# Side-chain replacements in a minibinder against a PC4 domain protein

The target is a transcriptional coactivator p15 (PC4) C-terminal domain-containing protein from Burkholderiaceae.

Target sequence: MIASDLPVLDLQKNARERLRIMHKVFKGKEYIDLRVWYADENGDYQPSRSGVSIRPDQLAEVVRGLTLASRELPQGGN

Starting binder sequence: SNMEEIKNIEEIRRMVDEVLERFPKVLEKQVGSNFLRDLVRAFAGLILGLIYLKTRSNDPEEIKAHLREALKILKKLE

Every structure and every change in binding described here is a computational prediction, and none has been checked by measurement.

## Helix 2 beside target His23 and Leu73

Bearing leucine in place of Arg37 and tryptophan in place of Leu53, the binder is predicted to bind less strongly than the starting design. That design is the template, meaning the best so far, on which each variant is built. Its Arg37 lies against target Ser4 and His23, and its Leu53, farther along helix 2, meets target Leu73. The variant cannot be placed reliably on the target, so its contacts are unknown. Either the lost charge or the added bulk could be responsible, and neither replacement is kept.

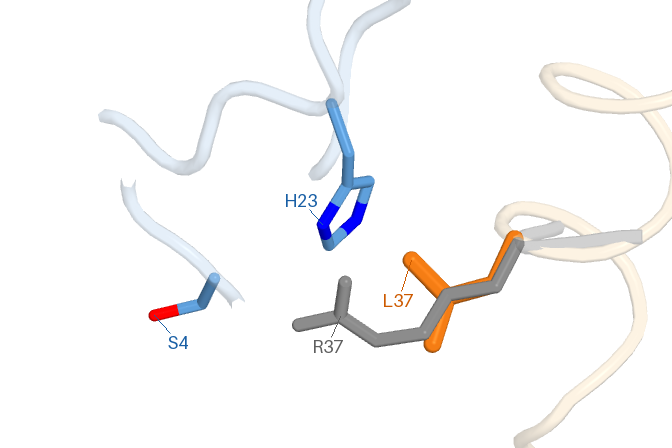
Leucine (orange) in place of binder Arg37 (gray), with target Ser4 and His23 (blue), the variant overlaid on the template's pose. The close-ups each come from a single predicted structure, whose polar contacts are dashed; the text follows the consensus of the predictions, so the two can differ.

With proline in place of Leu53, predicted affinity stands below that of the template. The model gives no dependable picture of what becomes of the contact with target Leu73. Proline lacks the backbone amide hydrogen that a helix uses for hydrogen bonding, so distortion of helix 2 is a plausible cause. Leu53 stays.

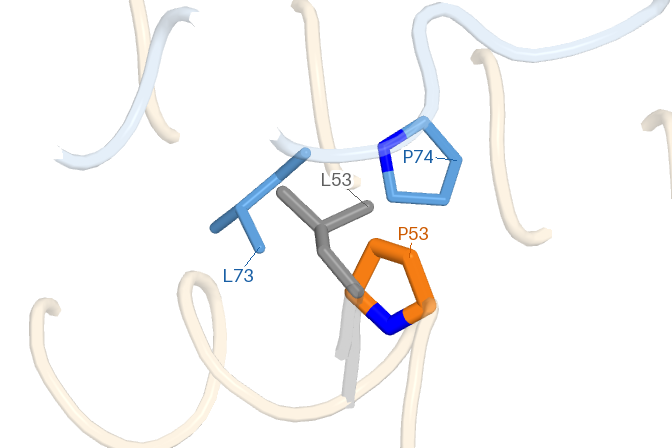
Proline in place of binder Leu53, overlaid on the template's pose beside target Leu73 and Pro74.

## Helix 1 along the target's helix and tail

The binder is changed by glutamine in place of Arg13, and what follows for binding is a predicted impairment. From helix 1, the arginine hydrogen-bonds to both the backbone and the side chain of target Ser70 and rests against target Gln75. Glutamine is shorter and uncharged, so it may fail to reach these partners, although the variant's position is too uncertain to tell. The template keeps Arg13.

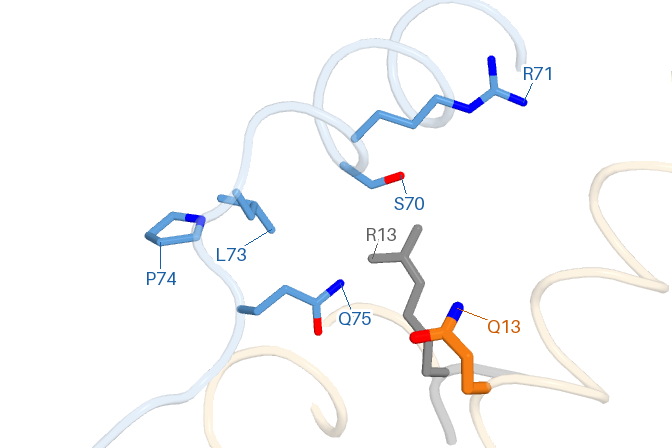
Glutamine in place of binder Arg13, near target Ser70, Arg71 and Gln75.

What methionine in place of Leu20 is expected to do to binding, relative to the template, is reduce it. The leucine sits against Leu66 and Thr67 of the target's helix, and no trustworthy bound arrangement emerges for the variant. Both side chains are hydrophobic, but methionine is unbranched and more flexible, and may fit this surface less snugly. Leu20 is retained.

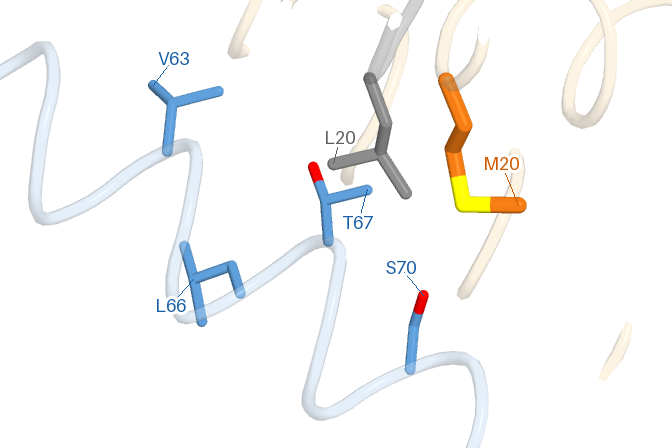
Methionine in place of binder Leu20, facing target Val63, Leu66, Thr67 and Ser70.

If arginine is introduced in place of Glu10, the computed verdict for binding is a large improvement. The glutamate lies against Gly76 and Gly77 in the target's C-terminal tail, whereas the arginine only grazes them, so the contacts do not explain the gain. Reversing the charge may improve the electrostatics around the tail or within the binder itself. This variant becomes the template, carrying Arg10 forward.

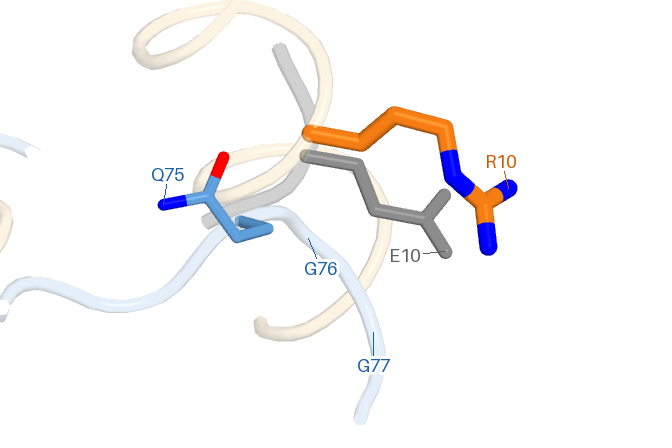
Arginine in place of binder Glu10, beside target Gln75, Gly76 and Gly77.

## The hydrophobic face across the target's strands and helix

Modelled affinity with phenylalanine in place of Ile51 turns out lower. The isoleucine, on helix 2, touches Leu11 in a target strand, and the ring keeps that contact while reaching target Lys13. Elsewhere, binder Ala44 picks up target Leu9 and binder Leu46 picks up target Val63. These additions do not account for the decline; perhaps the flat ring suits the space less well than a compact, branched side chain. Ile51 stays, a reminder that touching more of the target need not help.

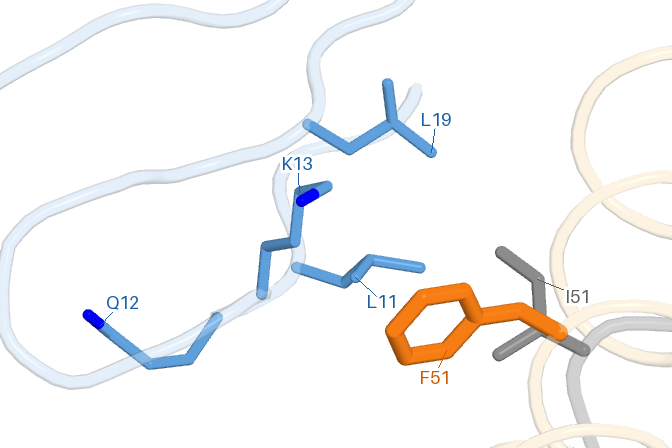
Phenylalanine in place of binder Ile51, among target Leu11, Gln12, Lys13 and Leu19.

Bearing phenylalanine in place of Leu36, the binder is predicted to bind the target more strongly. This position, early in helix 2, is surrounded by target His23, Glu30, Ile32 and Pro56. The ring preserves all of those contacts and extends to target Tyr31, while neighbouring binder Arg37 gains a hydrogen bond to target His23. This site appears to have room for a broad aromatic side chain that covers the strands more fully. Phe36 joins Arg10 in the template.

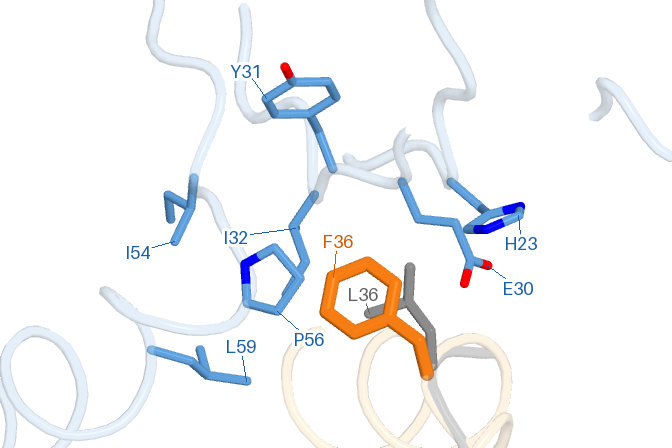
Phenylalanine in place of binder Leu36, with target His23, Glu30, Tyr31, Ile32 and Pro56.

With aspartate in place of Leu39, computed affinity stands below that of the template. Old and new side chains alike only brush target Leu59. Along the same helix, binder Phe43 loses touch with target Leu66, while binder Leu46 gains target Val63. A charged group beside a hydrophobic patch is costly to shield from water, which may explain the result even though the direct contact is slight. Leu39 is kept.

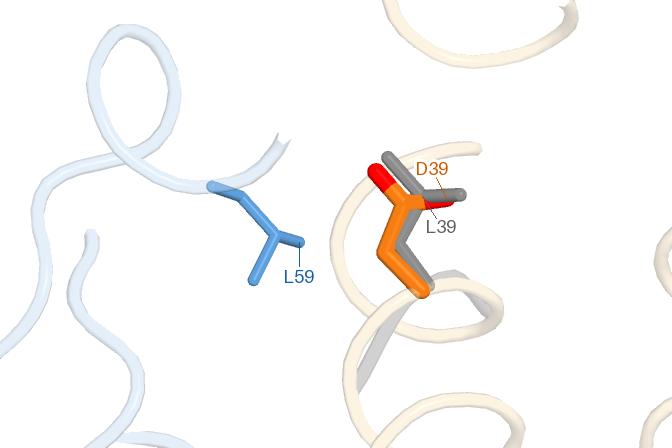
Aspartate in place of binder Leu39, next to target Leu59.

The binder is changed by alanine in place of Leu27 and alanine in place of Leu48, and what follows for binding is a predicted enhancement. On helix 1, Ala27 still meets target Leu59 and Ala60, as the leucine does. On helix 2, Ala48 keeps target Leu9 but gives up target Leu11. Meanwhile, binder Pro24 gains target Ala60 and Arg64, and binder Ile9 gains target Gly76.

Less bulk may let helix 1 settle more closely against the target, but neither replacement is tested alone, so the benefit belongs to the pair. Both alanines enter the template alongside Arg10 and Phe36.

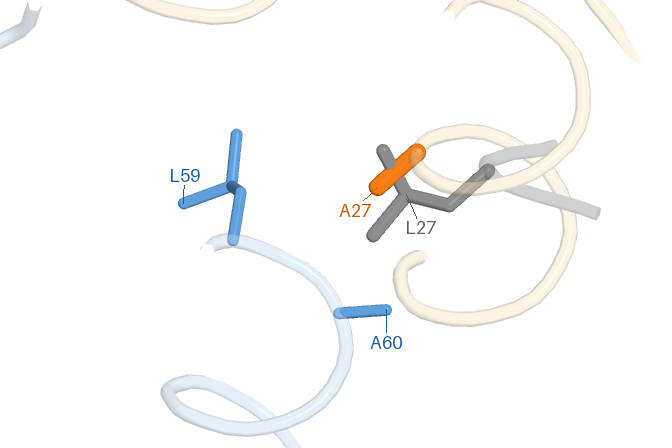
Alanine in place of binder Leu27, beside target Leu59 and Ala60.

What phenylalanine in place of Leu39 does to predicted binding is essentially nothing. In the current template the leucine rests on target Leu59, and the ring does likewise. Binder Ala27 loses its own contact with that residue, while binder Ile63 gains one with target Leu11. Taken with the aspartate variant, this suggests that hydrophobic character matters more than exact shape at position 39. The template is unchanged.

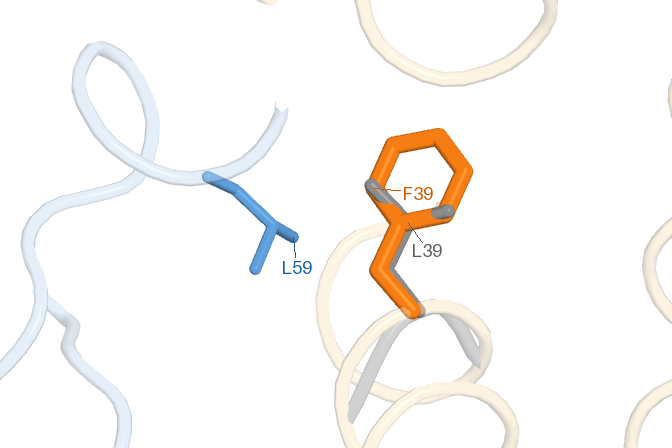
Phenylalanine in place of binder Leu39, next to target Leu59.

## The loop after helix 2

If methionine is introduced in place of Arg56, the modelled verdict for binding is no appreciable change. The arginine just skims target Pro74, and the methionine makes no lasting contact with the target. There seems to be little to lose at this peripheral loop position, and the template keeps Arg56.

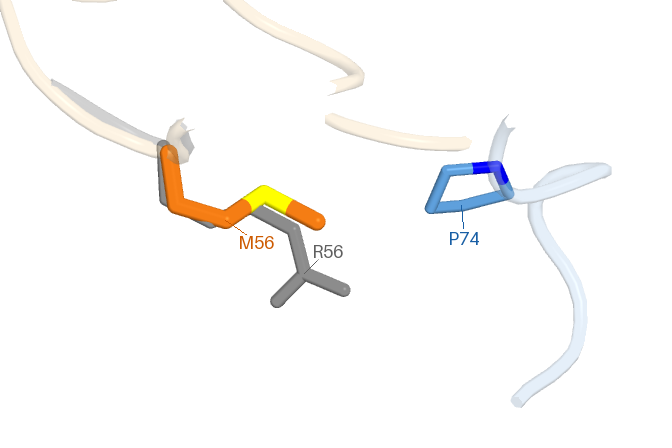
Methionine in place of binder Arg56, near target Pro74.

Predicted affinity with glycine in place of Asn58 turns out about the same. The asparagine leans on target Leu11, whereas glycine, having no side chain, holds no stable contact. Binder Ile51 also parts from target Leu19. Either these contacts contribute little or the freer backbone compensates for them. Asn58 remains.

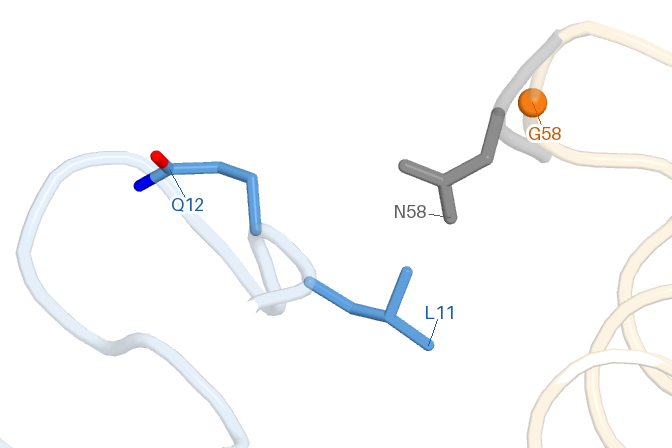
Glycine in place of binder Asn58, near target Leu11 and Gln12.

## Around target His23 and Arg64

Bearing tyrosine in place of Glu28 and methionine in place of Phe36, the binder is expected to bind less strongly. On helix 1, Glu28 touches target Ala60 and forms a salt bridge with target Arg64, though it also lies near the like charge of target Glu61. Tyrosine keeps the Ala60 contact and removes that repulsion, but trades the salt bridge for a hydrogen bond.

Binder Met36 holds on to target Glu30 and Pro56 and loses target His23, Tyr31 and Ile32. Binder Pro24 also lets go of target Ala60 and Arg64, and binder Ile9 of target Gly76. The missing salt bridge and the thinner coverage of the strands could each contribute, and neither replacement is carried forward.

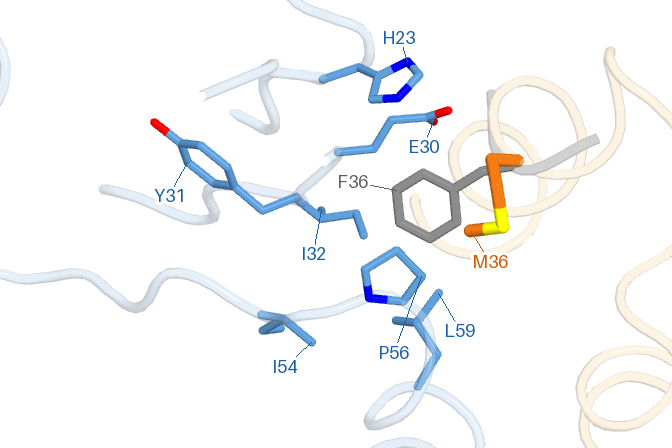
Methionine in place of binder Phe36, with target His23, Glu30, Tyr31, Ile32 and Pro56.

Relative to the template, lysine in place of Arg37 does essentially nothing to computed binding. Lysine still lies against target His23 but lacks the arginine's hydrogen bond to it. That bond therefore seems dispensable, at least while a long, positively charged side chain occupies the position. Arg37 stays.

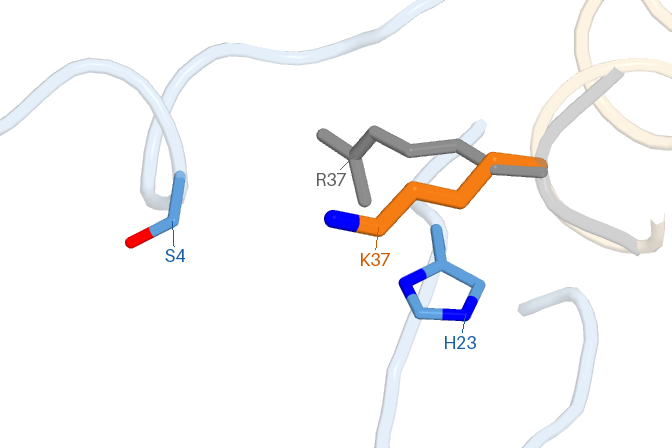
Lysine in place of binder Arg37, beside target Ser4 and His23.

## Around target Val8 and Val63

If isoleucine is introduced in place of Ala44, together with leucine in place of Asn58, the predicted verdict for binding is severe impairment. Ala44, midway along helix 2, touches target Val8, and the isoleucine also meets target Pro7, Leu9 and Ile21. Binder Leu58 rests on target Leu11, as the asparagine does. Elsewhere, binder Ile9 loses target Gly76, binder Ala27 loses target Leu59, and binder Arg37 loses its hydrogen bond to target His23.

Such scattered losses suggest that the larger side chain at position 44 wedges the binder out of position, although a contribution from Leu58 cannot be excluded. Both replacements are dropped.

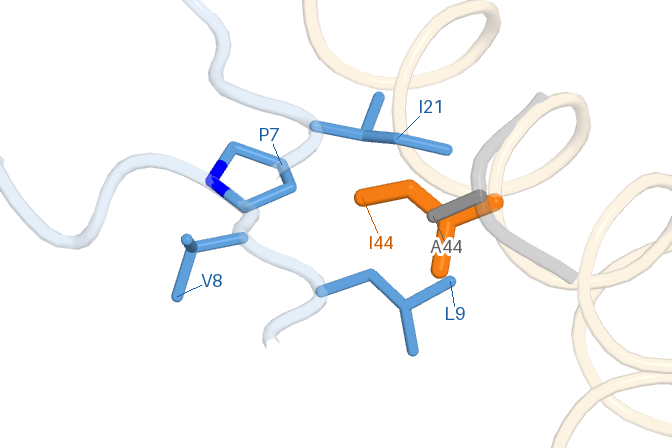
Isoleucine in place of binder Ala44, among target Pro7, Val8, Leu9 and Ile21.

Computed affinity with phenylalanine in place of Leu46 turns out far lower. From helix 2, the leucine contacts target Val63, and the ring adds target Leu66, while binder Ile63 gains target Leu11. On helix 1, however, Arg13 loses its hydrogen bonds to target Ser70, and Ile9 separates from target Gly76. The ring may push that part of helix 1 away from the target, a reading consistent with the cost of replacing Arg13 directly. Leu46 is retained.

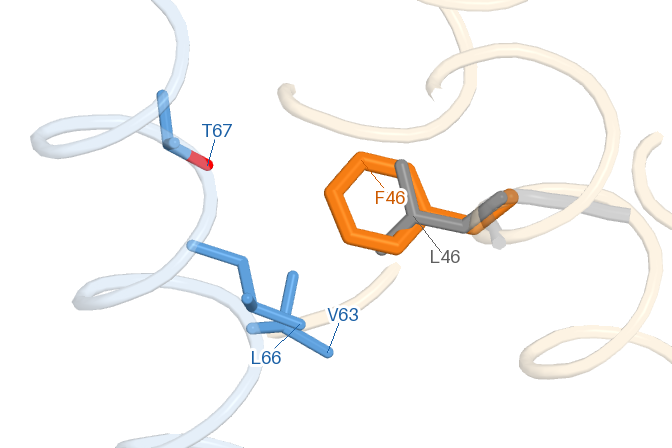
Phenylalanine in place of binder Leu46, facing target Val63, Leu66 and Thr67.

The binder is changed by asparagine in place of Phe23, and what follows for binding is a large predicted impairment. The ring on helix 1 covers Leu59 and Val63 of the target's helix. The variant yields no reliable complex to inspect, but a small polar amide is probably a poor substitute on this hydrophobic surface. The template keeps Phe23.

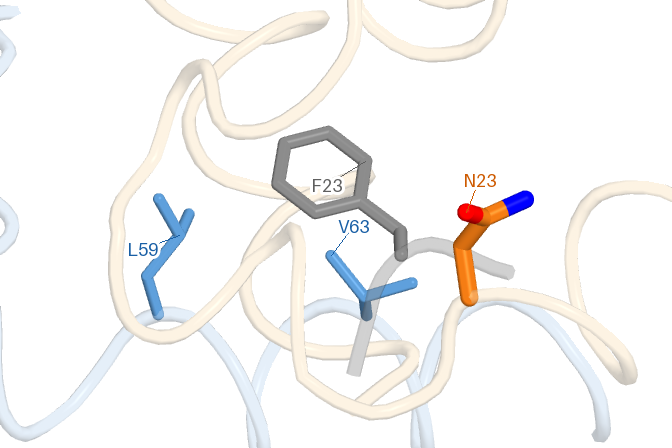
Asparagine in place of binder Phe23, overlaid on the template's pose beside target Leu59 and Val63.

## The whole interface

The best design overall has arginine in place of Glu10, phenylalanine in place of Leu36, and alanine in place of both Leu27 and Leu48. It is predicted to bind far better than the starting design, and its interface is modelled with confidence. In this complex, binder Arg10 also hydrogen-bonds to the backbone of target Gly76.

Final binder sequence: SNMEEIKNIREIRRMVDEVLERFPKVAEKQVGSNFFRDLVRAFAGLIAGLIYLKTRSNDPEEIKAHLREALKILKKLE

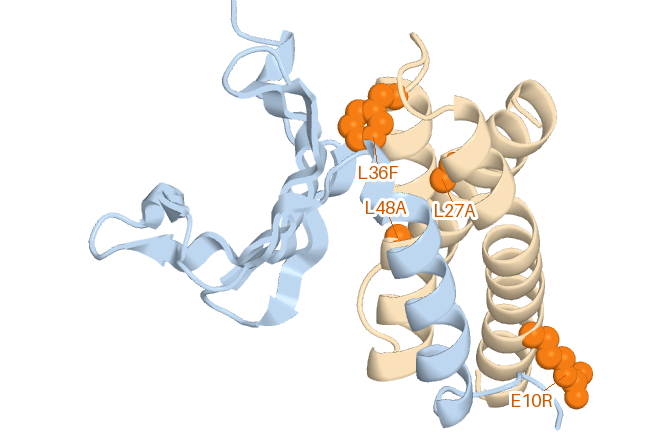
The whole final complex, with the target pale blue, the binder pale orange and the side chains that differ from the start as orange spheres.

Against this target, the predictions favor a closely fitted hydrophobic face built from helices 1 and 2. Its aromatic residues are binder Phe23 on the target's helix, Phe36 on the strands, and Phe43, never varied here, spanning both. Branched aliphatic side chains suit binder positions 20, 46, 51 and 53, while position 39 accepts leucine or phenylalanine. Alanine is favored at 27 and 48 as a pair, and probably at 44. Toward the target's Ser70 and tail, arginine is preferred at binder positions 13 and 10. Lysine at 37, methionine at 56 and glycine at 58 are each tolerated without gain.

The predictions disfavor a small polar residue at binder position 23, a negative charge at 10 or 39, proline at 53, and aromatic bulk at 46 or 51. A larger side chain appears to help only where the target has room for it and the rest of the interface stays in place.